# Mutating a nanobody against bacterial tRNA(adenine(34)) deaminase

Target, tRNA(adenine(34)) deaminase: MAEGENQIHTAHDPTFHAELGLIRRFCAESGITDLSDYTLYSSCEPCFMCSGSLVWARLGRLVYGASDRDYCSIRGFMPNECSALVFRLSPLAPRVEAGMLREEAMEVLQAYFG

Starting nanobody, numbered sequentially along the chain: QVQLQESGGGLVQAGGSLRLSCAASGSISSDSYMGWYRQAPGKQREFVAISGVGLFLYAGSVKGRFTISRDNAKNTVYLQMNSLEPEDTAVYYCNVYVGTDAYWGQGTQVTVSA

All structures and effects on binding described here came from computational prediction rather than laboratory tests.

## 1. Mutant D31N+F56I+Y58I

D31N+F56I+Y58I had a favorable predicted effect on binding relative to the starting design, the initial reference. In CDR1, D31 had hydrogen-bonded to target Q7, whereas N31 rested against target E3 and Q7. In CDR2, both isoleucines kept the aromatics' contact with target Y41 and their backbone hydrogen bonds, from 56 to target Y41 and from 58 to target T39. Binder Y37, L57 and A59 gained contacts with target S30, L35 and Y38, respectively.

Removing a negative charge near E3 may have helped, as may placing β-branched residues along a target strand, but this mutant could not separate the effects. It became the reference.

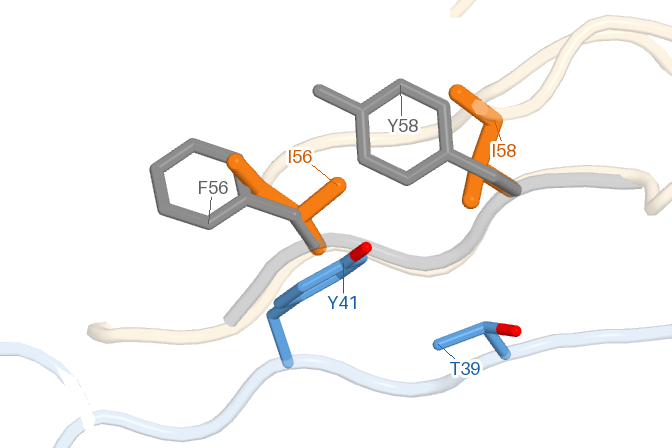
F56I and Y58I beside target T39 and Y41, with old side chains in gray, new ones in orange and target residues in blue. In every panel, a dashed line is a polar contact in that particular model; the description keeps to bonds found in a majority of the models.

## 2. Mutant G54Y

Judged against the reference, G54Y caused a large reduction in predicted binding. G54 in CDR2 had formed a backbone hydrogen bond with target S43, and the mutant could not be placed reliably on the target. Tyrosine may have been hard to accommodate in this setting, though no contacts were available to show why.

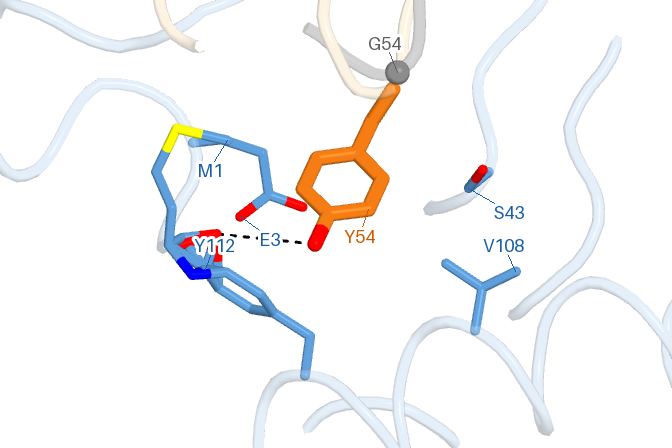
G54Y with target M1, E3, S43, V108 and Y112.

## 3. Mutant L55V

With L55V, binding dropped, per the model. Valine touched the same target residues as the CDR2 leucine: A18, E19, L22 and S42. Binder L57 gained target L22, but binder Y37, V53 and A59 lost target S30, E3 and Y38, respectively. The shorter side chain probably filled this site between helix and strand less well.

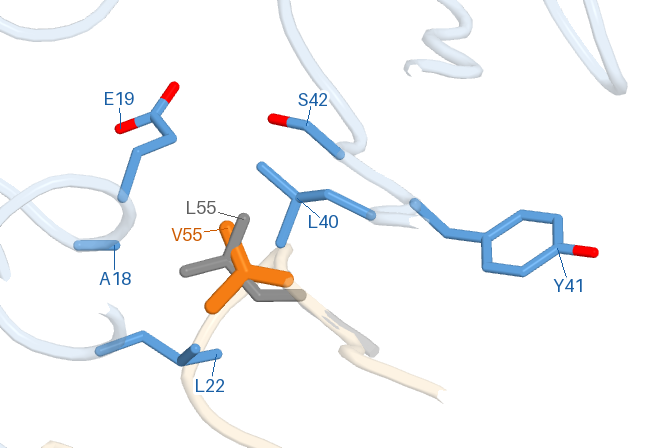
L55V among target A18, E19, L22 and S42.

## 4. Mutant S30E

In silico, the affinity of S30E was on par with the reference. Binder S30 in CDR1 had hydrogen-bonded to target E3, which the glutamate only grazed. That bond therefore seemed dispensable, but the mutation offered no gain and was not kept.

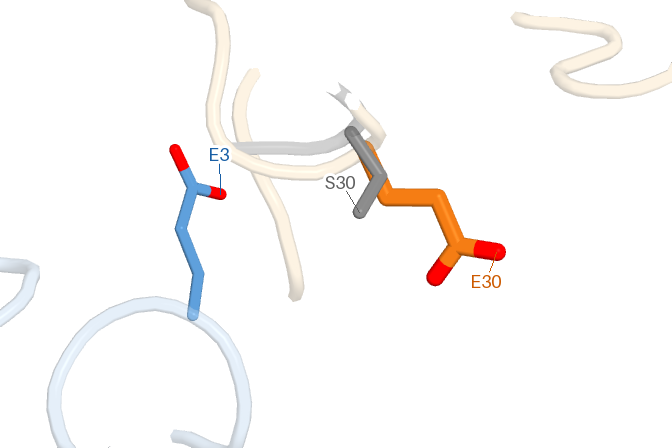
Binder mutation S30E near target E3.

## 5. Mutant L55Y

L55Y fell far short of the reference in predicted binding. No dependable bound arrangement replaced leucine's fit against target A18, E19, L22 and S42. A rigid ring was probably too bulky for the site.

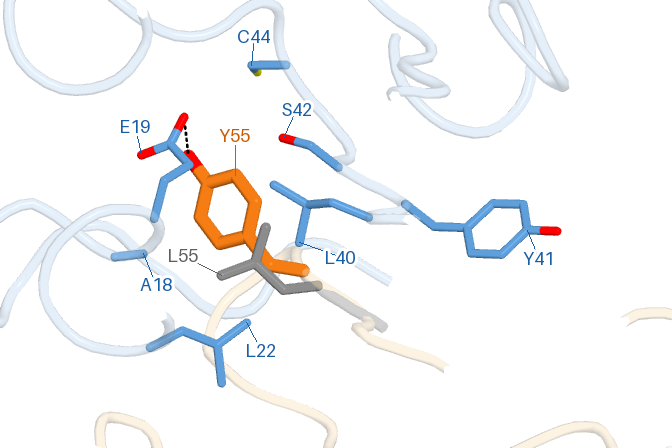
L55Y with target A18, E19, L22 and S42.

## 6. Mutant L57W

The L57W mutant was predicted to engage the target much less strongly than the reference did. L57 in CDR2 had nestled among target F26, L35, Y38 and L40, and with tryptophan the complex became uncertain. This hydrophobic patch seemed to need a particular shape, which added bulk did not supply.

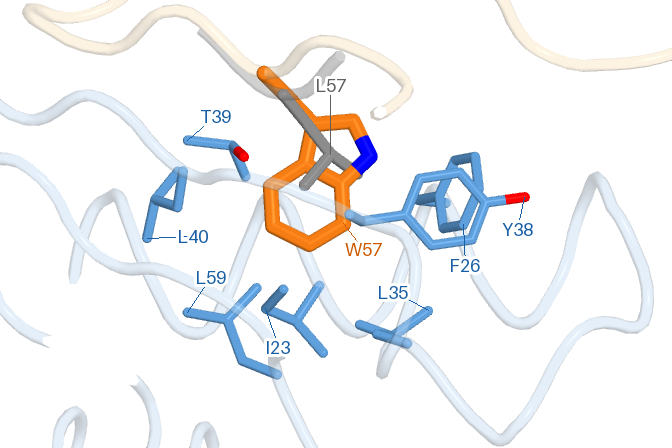
L57W with target F26, L35, Y38 and L40.

## 7. Mutant I56L+L57I+G99P

The computed effect of I56L+L57I+G99P on binding was strongly unfavorable, and no convincing complex emerged. In the reference, I56 had paired with target Y41, L57 had filled the hydrophobic patch, and the backbone of G99 in CDR3 had hydrogen-bonded to target R25. Moving the side-chain branch points could have spoiled CDR2 packing, or proline could have distorted CDR3. No single mutation could be blamed.

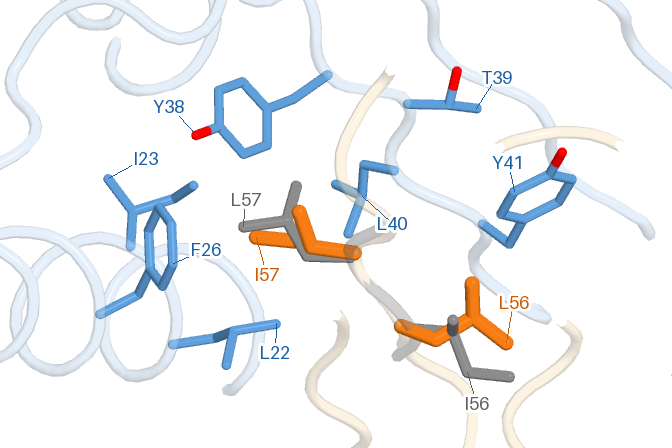
I56L and L57I with target F26, Y38, L40 and Y41.

## 8. Mutant Y33E

Against the reference, the modelled effect of Y33E was neutral. Y33 in CDR1 had hydrogen-bonded to the backbone of target A18 and L22 and lain against G21 and L22. Glutamate kept the L22 contact and formed a salt bridge with target R25, while binder G99 lost its bond to R25 and binder A59 lost target Y38. The charge pair plausibly offset these losses. Y33 was retained.

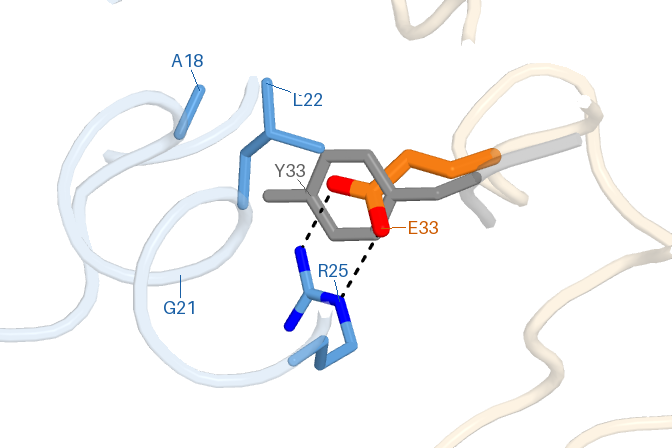
Y33E beside target A18, G21, L22 and R25.

## 9. Mutant V53N+L55R+G99L

With V53N+L55R+G99L, predicted binding fell steeply. V53 in CDR2 had touched target E3, L55 had sat between helix and strand, and G99 had bonded to target R25, but the mutant had no trustworthy placement. A long, charged arginine in the leucine site was a plausible cause, although it was not tested alone.

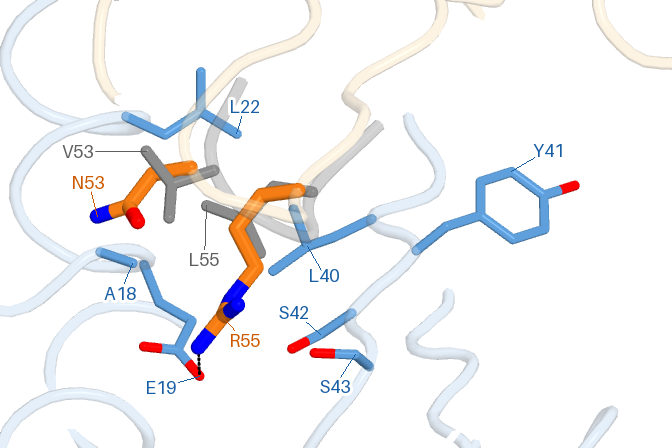
V53N and L55R with target A18, E19, L22, S42 and S43.

## 10. Mutant L55W

The computed affinity of L55W declined sharply relative to the reference. As with tyrosine, the model found no credible fit to replace leucine's contacts with target A18, E19, L22 and S42. Together with the valine result, this suggested a site closely matched to leucine's size.

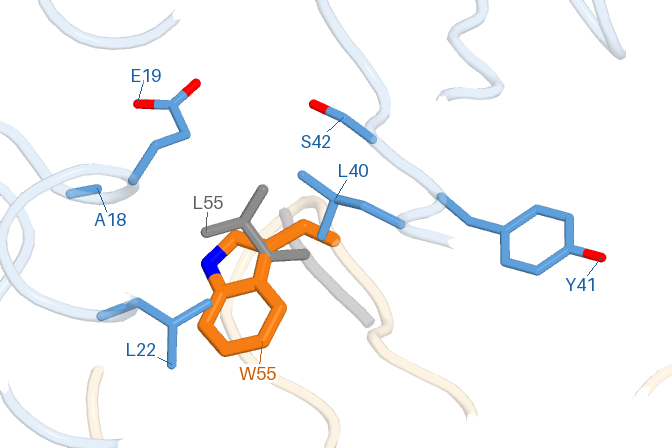
L55W among target A18, E19, L22 and S42.

## 11. Mutant Y33K

Y33K underperformed the reference by a wide margin in the prediction. Tyrosine had lain along the target helix at A18, G21 and L22, whereas the lysine mutant had no well-defined bound position. Since glutamate here had paired with target R25, repulsion between lysine and that arginine was a reasonable inference.

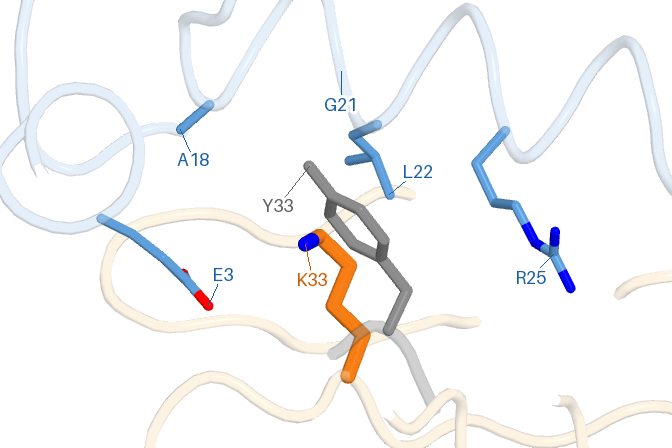
Y33K near target A18, G21, L22 and R25.

## 12. Mutant I50Y

As modelled, I50Y bound much more weakly than the reference. I50 in CDR2 had leaned on target L22, and the mutant could not be positioned with confidence. The space against this helix may have been too tight for a ring.

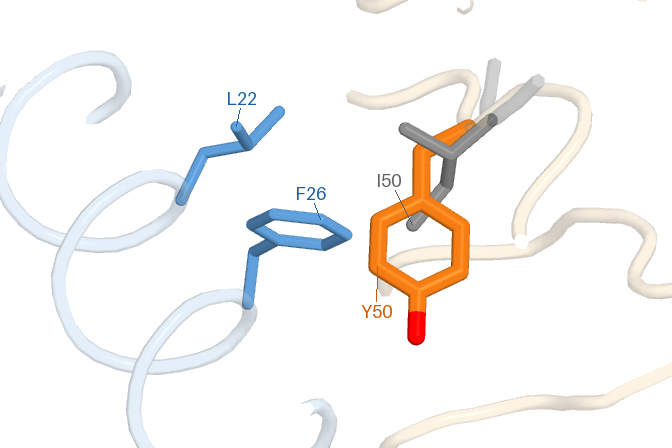
I50Y beside target L22 and F26.

## 13. Mutant I50E+G54F+G99L

I50E+G54F+G99L had essentially no net effect on predicted binding. E50 exchanged the contact with target L22 for a salt bridge to target R25. F54 kept the backbone bond to target S43 and spread across target M1, S43, V108, L109, Y112 and F113. L99 lost the bond to R25 and only brushed target Q7. Binder N31 also lost Q7, and binder Y33 lost target A18 and G21.

Gains and losses may have cancelled, and the mutant was not kept. It did show that a ring could fit at 54, so bulk alone did not explain G54Y. The hydroxyl or the accompanying mutations might have made the difference.

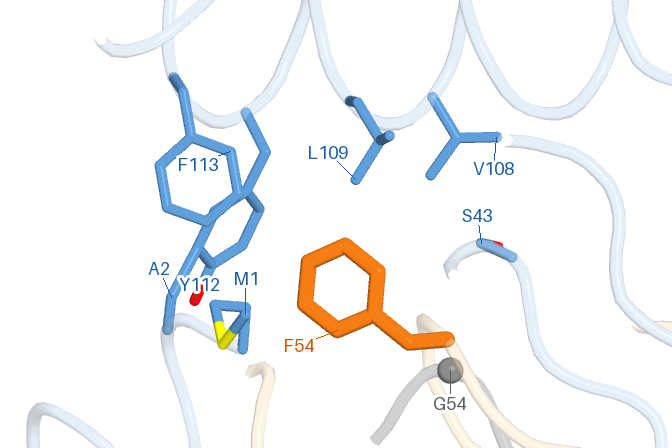
G54F with target M1, S43, V108, L109, Y112 and F113.

## 14. Mutant I56F

Restoring the original residue with I56F reduced predicted binding. Phenylalanine kept both the backbone bond and the packing with target Y41. However, binder A59 lost target Y38, and binder K63 came near the like-charged target R95. This reversal supported a contribution from isoleucine at 56 to the first mutant's gain.

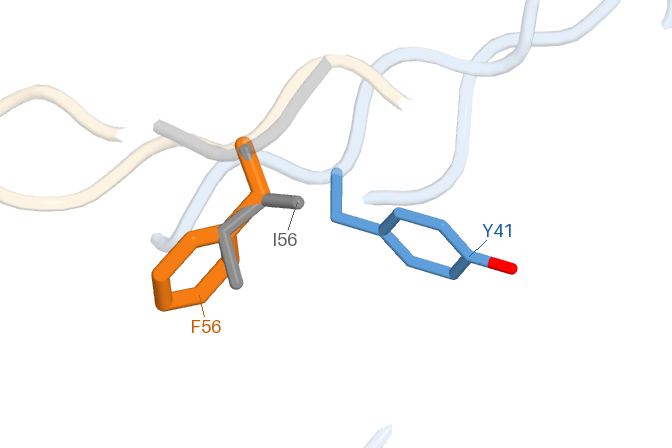
I56F against target Y41.

## 15. Mutant I56Y

With I56Y, binding decreased in the model. The contacts with target Y41 again persisted. Binder G54 gained a hydrogen bond to target S43 and binder L57 reached target L22, while binder Y37 lost target S30. These shifts did not clearly explain the decline, but both aromatic results fitted a preference for a β-branched residue in this strand pairing.

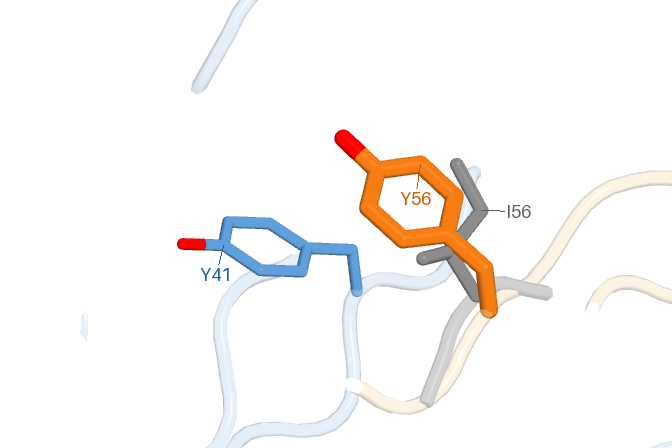
I56Y against target Y41.

## 16. Mutant Y97L

The predicted affinity of Y97L improved over the reference. Like tyrosine, leucine at this CDR3 position lay against target R25 and E29. Binder I50 shifted from target L22 to F26, and binder Y33 gave up target A18 and G21. The smaller side chain may have let the nanobody settle differently on the helix, though the contacts alone did not account for the gain. Y97L was carried forward as the new reference.

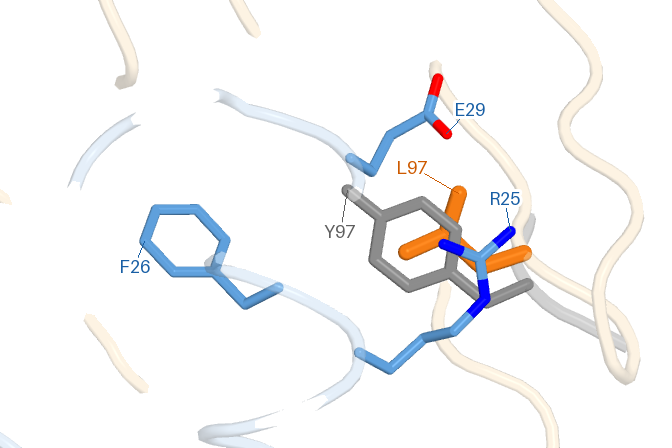
Y97L beside target R25, F26 and E29.

## 17. Mutant Y33M+L97A+G99I

Y33M+L97A+G99I underperformed the new reference in predicted binding. M33 still touched target L22 and R25 but lacked tyrosine's hydrogen bond to the L22 backbone. A97 kept target R25 and lost E29. I99 preserved its backbone bond to R25, while binder T100 lost its own. Binder I50, L55 and L57 gained target L22, L40 and L35, respectively. Poorer coverage of the helix around R25 and E29 may have outweighed those gains, but the mutations were not separated.

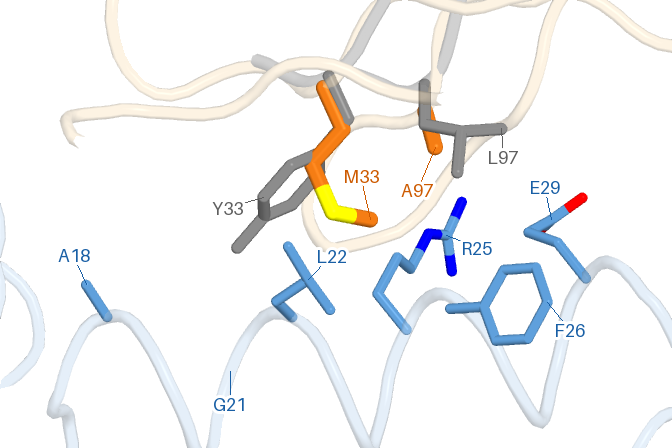
Y33M and L97A with target L22, R25, F26 and E29.

## Final design and what the target wants

The best design was D31N+F56I+Y58I+Y97L. Its predicted binding was far better than that of the starting nanobody, and its interface was modelled with moderate confidence.

Final sequence: QVQLQESGGGLVQAGGSLRLSCAASGSISSNSYMGWYRQAPGKQREFVAISGVGLILIAGSVKGRFTISRDNAKNTVYLQMNSLEPEDTAVYYCNVLVGTDAYWGQGTQVTVSA

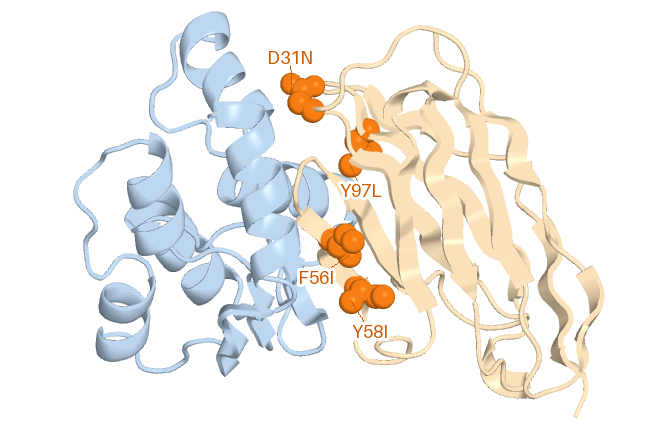
The whole final complex, with the target in pale blue, the binder in pale orange and the side chains that differ from the start as orange spheres.

The predictions favored a binder whose CDR2 ran along the target's strand, with the backbone of binder 54, 56, 58 and 60 bonded to target S43, Y41, T39 and D37, respectively. Isoleucine was preferred to aromatics at 56. It also suited 58, although that mutation, like D31N, was never tested alone. Between these pairing residues, the model favored leucine at 55, against target A18, E19, L22 and S42, and at 57, against target F26, Y38 and L40.

On the target helix, the favored residues were isoleucine at binder 50 and leucine at 97, the latter covering R25 and E29. Target R25 also bonded to the backbone of binder 99 to 101. At binder 33, tyrosine and a glutamate paired with R25 fared about equally, while the hydrogen bond from binder S30 appeared optional.

The predictions argued against valine or large rings at 55, tryptophan at 57, lysine at 33, and tyrosine alone at 50 or 54. Overall, they favored well-fitted aliphatic side chains around an intact backbone pairing, with no added positive charge facing target R25.